Fitting a nanobody to an mRNA interferase

A surface that mixes acidic, basic and greasy side chains is an awkward thing to bind. A charge that suits one neighbor can repel the next, and any polar group that gets covered needs a partner to replace the water it loses. This site on an mRNA interferase poses that problem, with glutamates and lysines set among loops and short strands, close to an alanine and a leucine.

The target sequence is: MDVHCGEIKRGEIYWVDFGKTKGSEQGGKRPALVVQNNIGNKHSPTTIVVAITSKRKPNLPTHVILEKDALNGLSSDSLVTCEQIKTIDKARLLDKIGEISPKKQKEVNRAMQISLQTLLMEHSC

The binder is a 114-residue nanobody, which starts as: QVQLVETGGGLVQPGGSLRLSCTASGFTFSSNDMTWYRQAPGKQRELVAVIFSGGGLTNYTDSVRGRFTISRDNTKNMVYLQMNSLKPEDTAVYYCNVLGSDSWGQGTQVTVSS

A model of the two together, with the target as the first chain:
């Protein structure tokens, strides 16, 4: 897979080279979802992604199921792990895989809000 | 105002081929992802194929992978669906669309029958 050289947008799925990681972090080459806003995607040397895995994981409110389809281009039903948010250099982006639907984007938005505790009706922390 | 006109449908025998065409207007064609959907009688509309705006990436639902090819011509604002090795289960009204739009054309009927 070659380094991606084009414009990137929020909601797109790419192969990403996460490299070596520590502990429970998801490493190596894997699909990831771009979640940074498109002003940042246009102007910054970095973007923000969340990892996608086909591995079985506990059912958490920070996970979003992506059923394999023609739009997302995934090879199997997968899980967006919205607790694994990473800023990466765009040079780590490899081939584009596909995109998520507007419906799934809403689910991802909610899952990230849960992960980062940014809900308006927040209970004590 | 998104406008989409599908053509190229017809009656064909199993194993046959058809090429669908879609003329698009009312949006910046070259910067938008294009799709083909189909709807068989009594069923929900389903995504069949997508062609992304940058770099020519394409993808397909499993039931048509290897048989159908989506393509686009940005100079003519057209998207195509080449359908080979057609099966009776491919019988449907076929619609093109720009990804995310709720505006639909009339579609074009494809009937695969012996």
């Amino acid at each position: 897979m070659d380094v991606h050289c084009g414009e990137i947008k929020r909601g797109e799925i790419y192969w990403v080279d996460f490299g070596k990681t520590k502990g429970s972090e998801q490493g190596g080459k894997r699909p990831a979802l771009v979640v940074q806003n498109n002003i940042g995607n246009k102007h910054s040397p970095t973007t923000i992604v969340v990892a996608i895995t086909s591995k079985r994981k506990p059912n958490l409110p920070t996970h979003v199921i992506l059923e394999k389809d023609a739009l997302n281009g995934l090879s199997s039903d997968s899980l967006v792990t919205c607790e694994q948010i990473k800023t990466i250099d765009k040079a780590r982006l490899l081939d584009k895989i596909g995109e998520i639907s507007p419906k799934k984007q809403k689910e991802v938005n909610r899952a990230m809000q849960i992960s980062l505790q940014t809900l308006l009706m927040e209970h004590s922390c | 105002q998104v406008q989409l006109v599908e053509t190229g449908g017809g009656l064909v025998q199993p194993g046959g081929s058809l090429r669908l065409s879609c003329t698009a207007s009312g949006f910046t064609f070259s910067s938008n992802d294009m799709t083909w959907y189909r709807q068989a009688p009594g069923k929900q509309r389903e995504l069949v194929a997508v062609i992304f705006s940058g770099g020519g990436l394409t993808n397909y639902t499993d039931s048509v992978r290897g048989r159908f090819t989506i393509s686009r011509d940005n100079t003519k604002n057209m998207v195509y669906l080449q359908m080979n090795s057609l099966k009776p289960e491919d019988t449907a009204v076929y619609y093109c669309n720009v990804l995310g739009s709720d505006s639909w054309g009339q579609g074009t009927q494809v009937t695969v029958s012996s």

Numbering runs sequentially along each chain, with no antibody scheme. All structures and binding outcomes here are computational estimates, and none has been measured. Each round makes replacements in the nanobody and compares the result with the baseline, the best design so far.

Q: What do S53R and N59R do together? Both sit in CDR2, where S53 has no steady contact, while N59 rests on the target's A70 and hydrogen bonds to its backbone.

A: Computed binding goes down sharply, and the pair is dropped. The variant has no reliable docked position, so we cannot tell whether either arginine, or only their combination, is responsible.

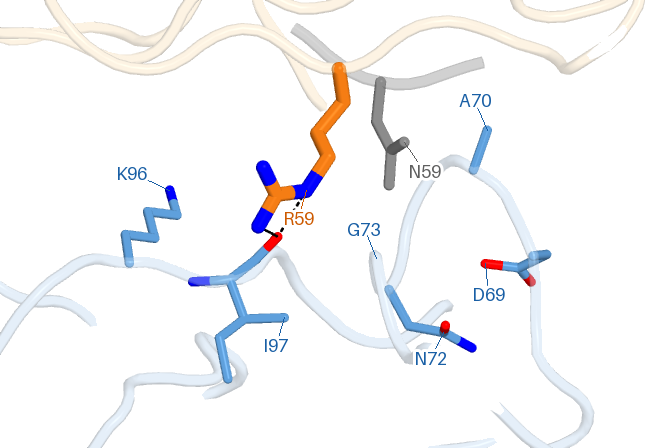
N59R beside target A70, K96 and I97, with the old side chain gray, the new one orange and target residues blue. Each close-up shows one of several predicted models, with close polar atoms joined by dashes; the text counts only contacts that most of the models share.

Q: How about V50W, F52E and N59M, all in CDR2? V50 grazes the target's A70 and L71, F52 lies against its L71, K96, G98 and E99, and N59 bonds to its A70 backbone.

A: The modelled interaction gets far weaker, with no convincing arrangement of the two proteins. Putting a glutamate near the target's E99 is one plausible cost, but added bulk at 50 and a lost amide at 59 could also matter.

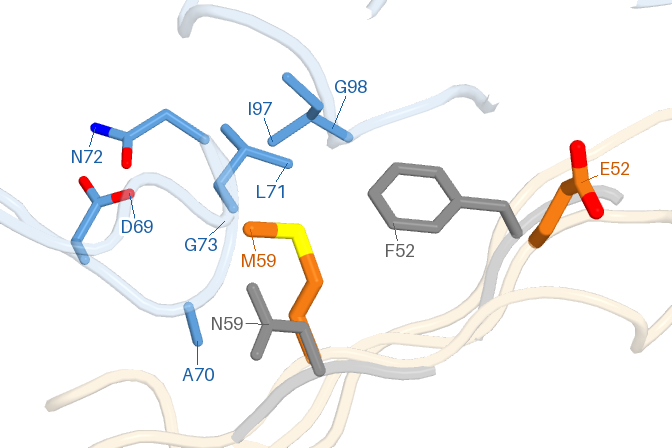
F52E and N59M overlaid on the baseline pose, near target A70, L71 and G98.

Q: What follows from L57P, N59Y and L99P? In CDR2, L57 leans on the target's K96 and I97 and N59 holds its A70, while L99 in CDR3 meets its L71.

A: The set is computed to be strongly unfavorable, and the docking becomes uncertain. Prolines restrict the backbone and may distort both loops, though their effect cannot be separated from the tyrosine's.

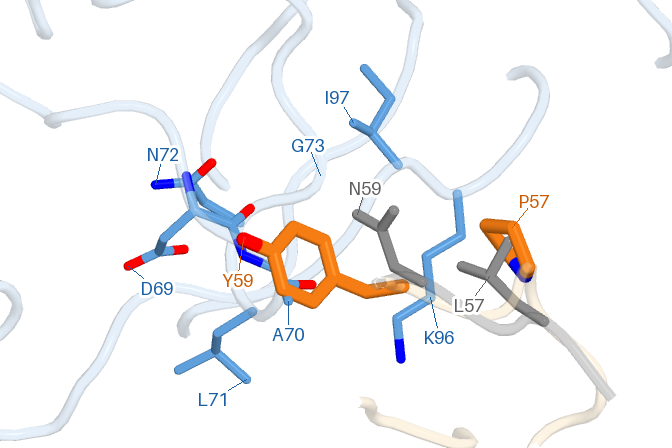
N59Y and L57P overlaid on the baseline pose, near target A70, K96 and I97.

Q: What happens with D33S, L57F and L99N? D33 in CDR1 sits near the like-charged target E99, L57 contacts the target's K96 and I97, and L99 contacts its L71.

A: Computed binding goes up, and this becomes the baseline. S33 and N99 both hydrogen bond to the target's E99, with N99 still against its L71, whereas F57 only brushes its K96 and I97. The nanobody shifts, gaining a hydrogen bond from its S31 backbone to target K9 and losing a salt bridge from its D62 to target K68. Trading repulsion for hydrogen bonds around the glutamate probably helps, but this round cannot divide the credit.

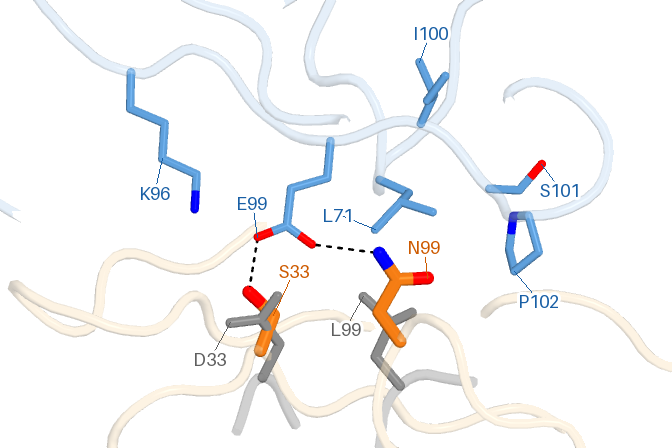
L99N and D33S with target L71, E99 and I100.

Q: Where do S31D, F52N and F57W lead? S31 in CDR1 bonds through its backbone to the target's K9, F52 covers its L71 and the K96, G98 and E99 stretch, and F57 lightly touches its K96 and I97.

A: The modelled interaction is much weaker, and no dependable complex emerges. Losing the broad nonpolar face of F52 is a reasonable suspect, though two other changes come with it.

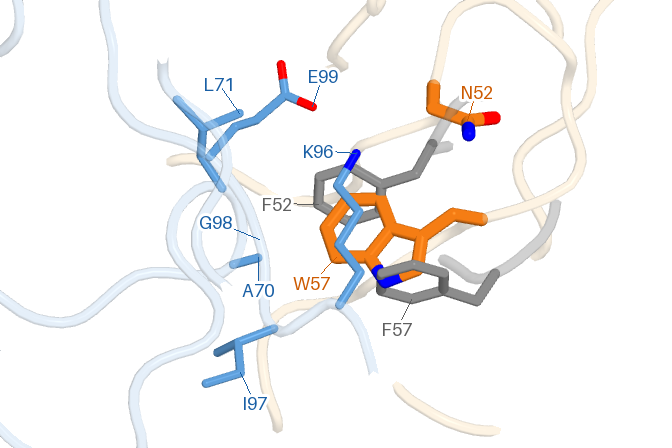
F52N and F57W near target L71, K96, I97 and G98.

Q: And T35I with N59A? T35 in CDR1 just reaches the target's L71, and N59 bonds to the backbone of its A70.

A: Computed binding falls steeply, leaving the nanobody's placement unresolved. Alanine cannot make the side-chain hydrogen bond, which may explain the loss, but the isoleucine could contribute too.

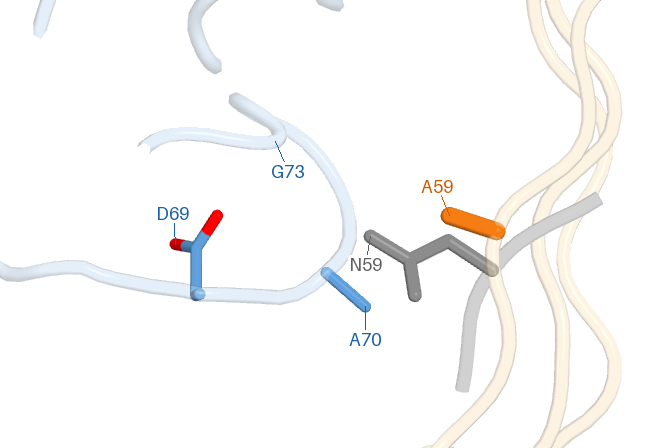
N59A near target D69, A70 and G73.

Q: What does F57Y do alone? The phenylalanine makes only glancing contact with the target's K96 and I97.

A: It is computed to be highly unfavorable, with no trustworthy pose. The contacts do not explain why one added hydroxyl matters so much.

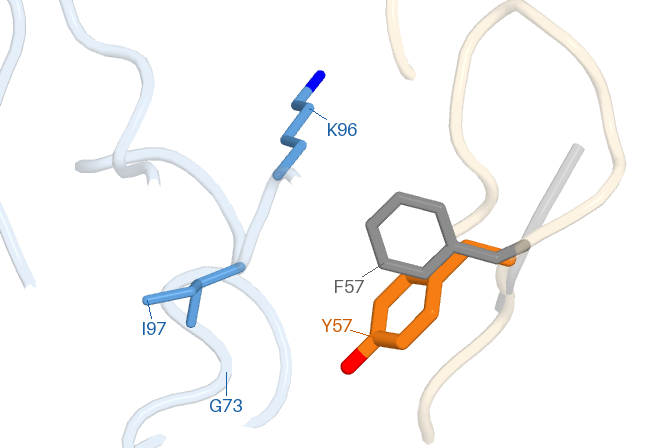
F57Y near target G73, K96 and I97.

Q: What about N59I by itself? The asparagine both touches the target's A70 and hydrogen bonds to its backbone.

A: The modelled interaction weakens greatly, and no clear binding mode remains. Isoleucine is similar in size but has no polar group, which suggests that this position needs to hydrogen bond as well as fill space.

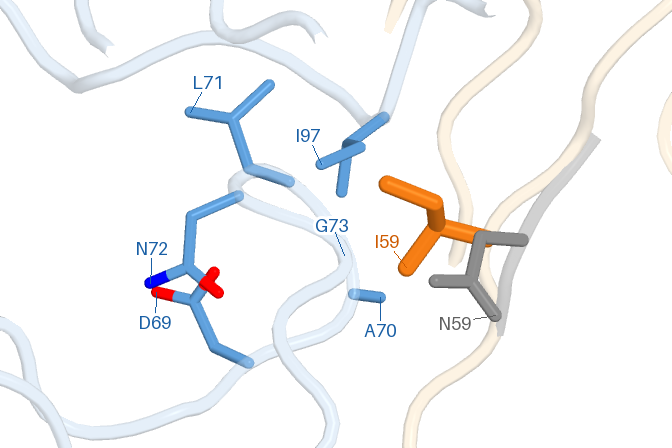
N59I overlaid on the baseline pose, near target A70, L71 and I97.

Q: How does CDR1 take S31F, N32G and S33I? The S31 backbone bonds to the target's K9, N32 has no lasting contact, and S33 bonds to the target's E99.

A: Computed binding drops a long way, and the complex is poorly defined. Isoleucine cannot supply the serine's bond to the glutamate, and glycine may loosen the loop, but neither effect is isolated.

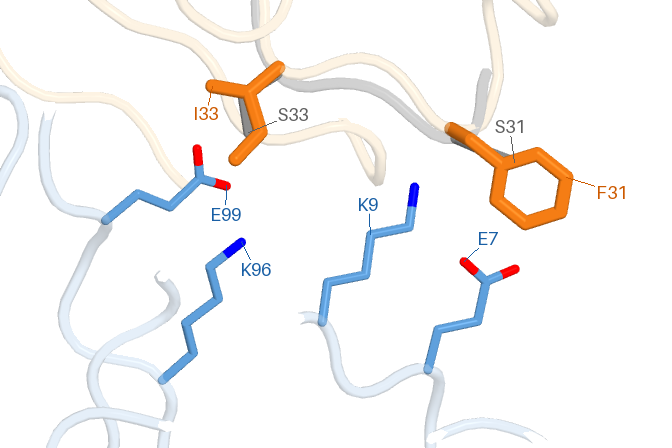
S33I and S31F overlaid on the baseline pose, near target K9 and E99.

Q: What is the effect of F52V? The ring spans the target's L71, K96, G98 and E99.

A: The modelled interaction gets much weaker, without a credible docked structure. Valine is still hydrophobic, so the likely problem is that it is too short to cover the same surface.

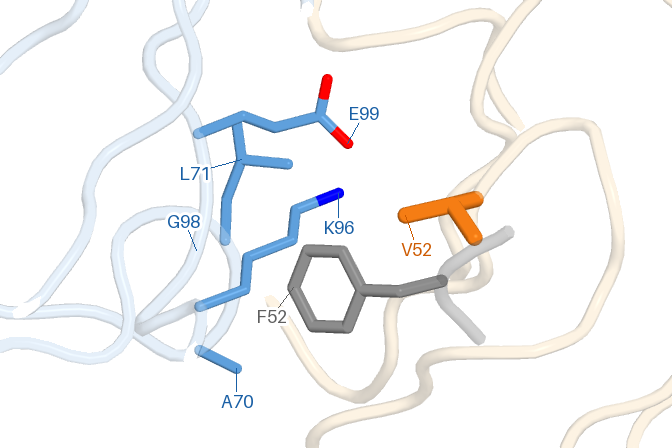
F52V near target L71, K96, G98 and E99.

Q: What if N99L restores the original CDR3 leucine? N99 lies against the target's L71 and hydrogen bonds to its E99.

A: The reversal is computed to be very unfavorable, and the pose is no longer secure. Leucine offers the glutamate no hydrogen bond, which is the likely cost. This supports a real role for N99 in the current baseline.

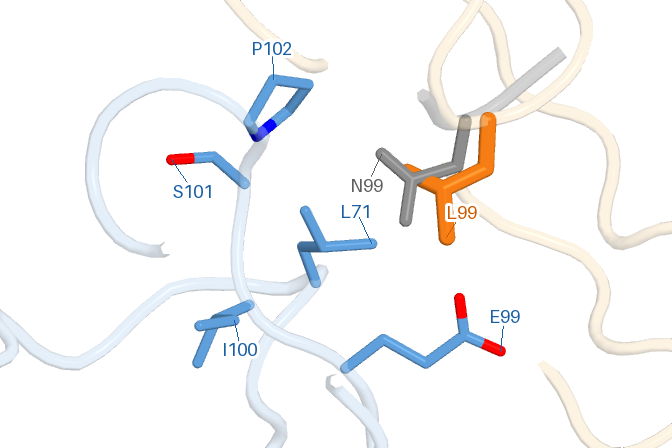
N99L near target L71, E99 and I100.

Q: What does S53R do on its own? In this baseline, S53 makes only faint contact with the target's K96.

A: Computed binding goes up, and R53 joins the baseline. The arginine forms a salt bridge with the target's E12, hydrogen bonds to its E7 backbone and lies along its K9. These gains apparently outweigh having the target's positive K9 and K96 nearby. The same replacement was part of the loss in round 1, on a different background and with a partner.

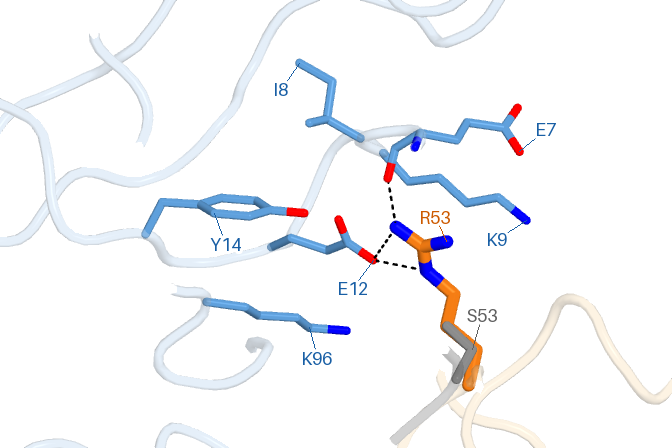
S53R with target E7, K9, E12 and K96.

Q: How do F52N, R53F and F57Y fare? F52 rests on the target's L71, G98 and E99, R53 engages its E7, K9 and E12, and F57 skims its K96 and I97.

A: Computed binding is far lower, and the model finds no firm placement. The set removes both the ring at 52 and the charge at 53, and includes a tyrosine that already fared badly alone, so several causes are plausible.

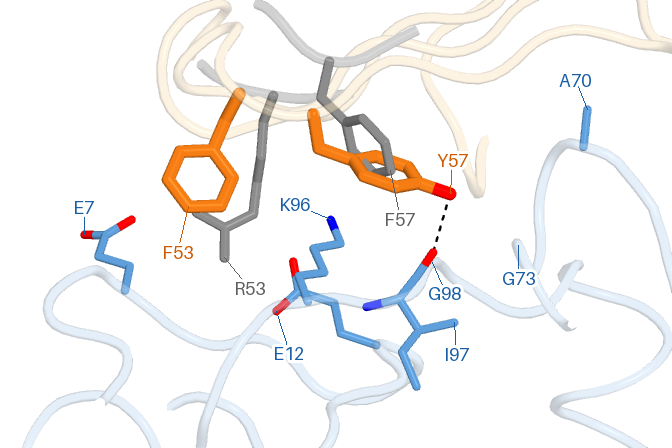
R53F and F57Y near target E7, E12, K96 and I97.

Q: What comes of reversing a charge with R53E? The arginine pairs with the target's E12 and bonds to its E7 backbone, close to its K9 and K96.

A: The modelled interaction becomes far weaker, and the docking is unreliable. Glutamate might seem suited to the lysines, but it would probably repel the target's E12 and cannot donate a hydrogen bond to the backbone.

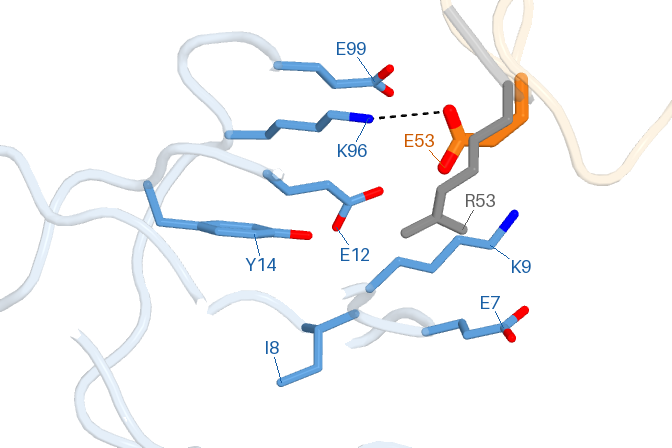
R53E near target E7, K9, E12 and K96.

Q: What about S31H with R53S? S31 reaches the target's K9 through its backbone, and R53 contacts the target's E7, K9 and E12.

A: Computed binding goes down, and the baseline stays. H31 keeps the backbone bond, but S53 has no steady partner, and a salt bridge between the nanobody's D102 and the target's K106 also disappears. Losing the arginine is the likeliest cause, given round 12.

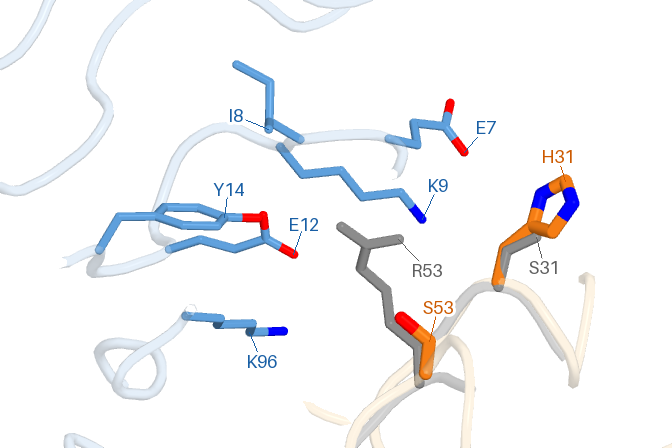
R53S and S31H near target E7, K9 and E12.

Q: What do S31Y and V50I bring? S31 has its backbone bond to the target's K9, and V50 now sits against the target's A70 and L71.

A: The pair is computed to be strongly unfavorable, with no well-defined complex. Both side chains grow, so crowding is possible, but the contacts do not identify a cause.

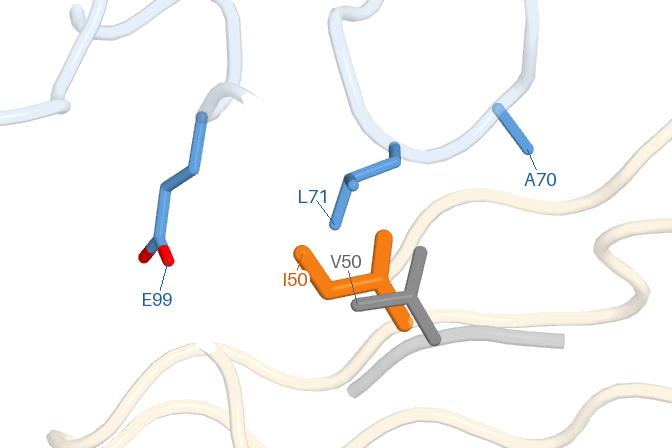
V50I near target A70, L71 and E99.

Q: How does N59R fare alongside S101F? N59 bonds to the target's A70 backbone, while the nanobody's S101, in CDR3, grazes the target's P102.

A: The modelled interaction gets much stronger, and both replacements enter the baseline. R59 keeps the contact and backbone bond with target A70 and adds a bond to the backbone of target I97. F101 still only grazes the proline, and the nanobody's D102 now rests against target K106. An arginine long enough to bridge two stretches of backbone is an appealing explanation, although neither replacement is tested alone. Both arginines from round 1 are now present, so their effect seems to depend on the surrounding design.

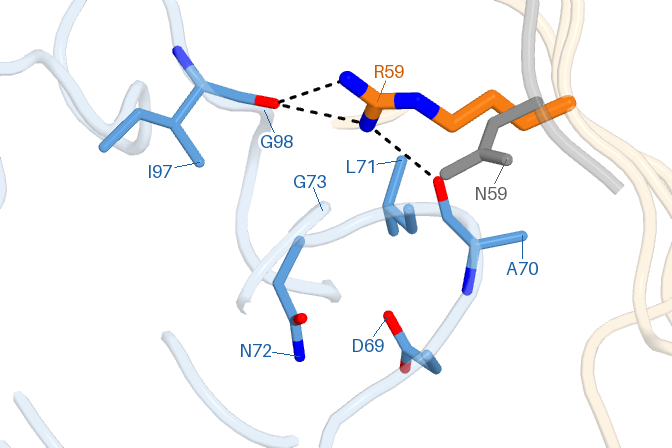
N59R with target A70, L71 and I97.

Q: What does F52M do? The phenylalanine lies across the target's L71, G98 and E99.

A: Computed binding goes down heavily. Methionine keeps contact with the target's E99 but loses its L71 and G98, suggesting that a flexible chain cannot stand in for the flat ring.

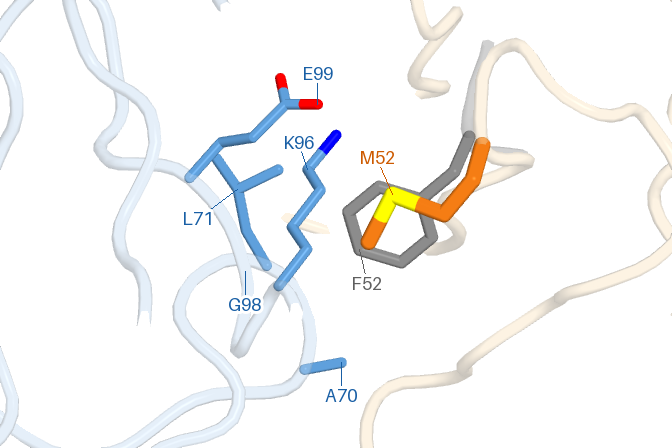
F52M near target L71, G98 and E99.

Q: And F52M combined with R59S? F52 covers the target's L71, G98 and E99, and R59 bonds to the backbone of its A70 and I97.

A: The modelled interaction is far weaker, this time without a dependable pose. Serine is probably too short to bridge those backbone groups, but F52M is costly enough alone that the serine's share is unclear.

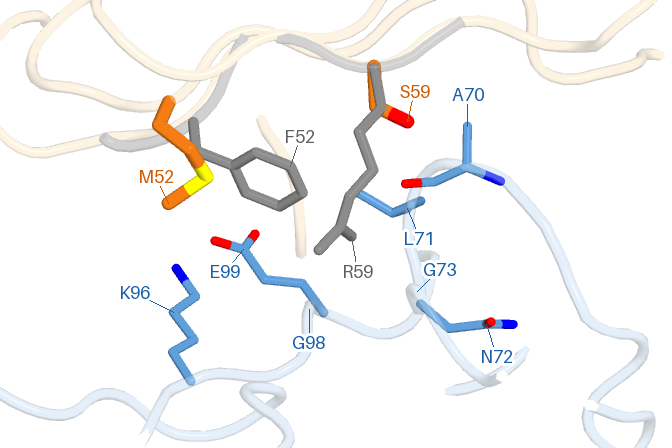
F52M and R59S overlaid on the baseline pose, near target A70, L71, G98 and E99.

The best design is the one from round 17, carrying D33S, S53R, L57F, N59R, L99N and S101F. Its computed binding is far stronger than the starting design's, and its interface is predicted with confidence.

Its sequence is: QVQLVETGGGLVQPGGSLRLSCTASGFTFSSNSMTWYRQAPGKQRELVAVIFRGGGFTRYTDSVRGRFTISRDNTKNMVYLQMNSLKPEDTAVYYCNVNGFDSWGQGTQVTVSS

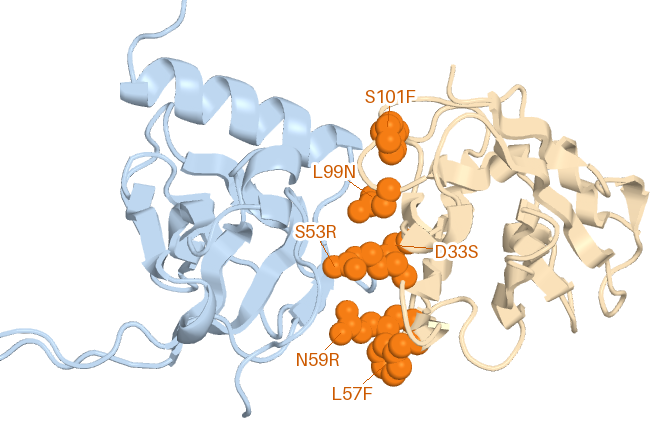
The whole final complex, with the target pale blue, the binder pale orange and side chains that differ from the start shown as orange spheres.

So what does this target want? The predictions favor nonpolar cover for its L71, supplied by the nanobody's framework L47, V50 and the ring of F52. Around the target's E99 they favor small neutral hydrogen bond donors, S33 and N99, with N99 also bonding to the target's I100 backbone. They favor long donors in CDR2: R53 reaching the target's E12 and E7 backbone, and R59 spanning the backbone of its A70 and I97. The nanobody's S31 backbone bond to target K9 and its D102 salt bridge with target K106 complete the interface.

The predictions argue against trading the binder's ring at 52 for a smaller or more flexible side chain, putting an acid at 53, adding a hydroxyl to F57, or placing purely nonpolar side chains at 59 and 99. They also favor retesting a replacement that loses in company, since it may suit a different baseline.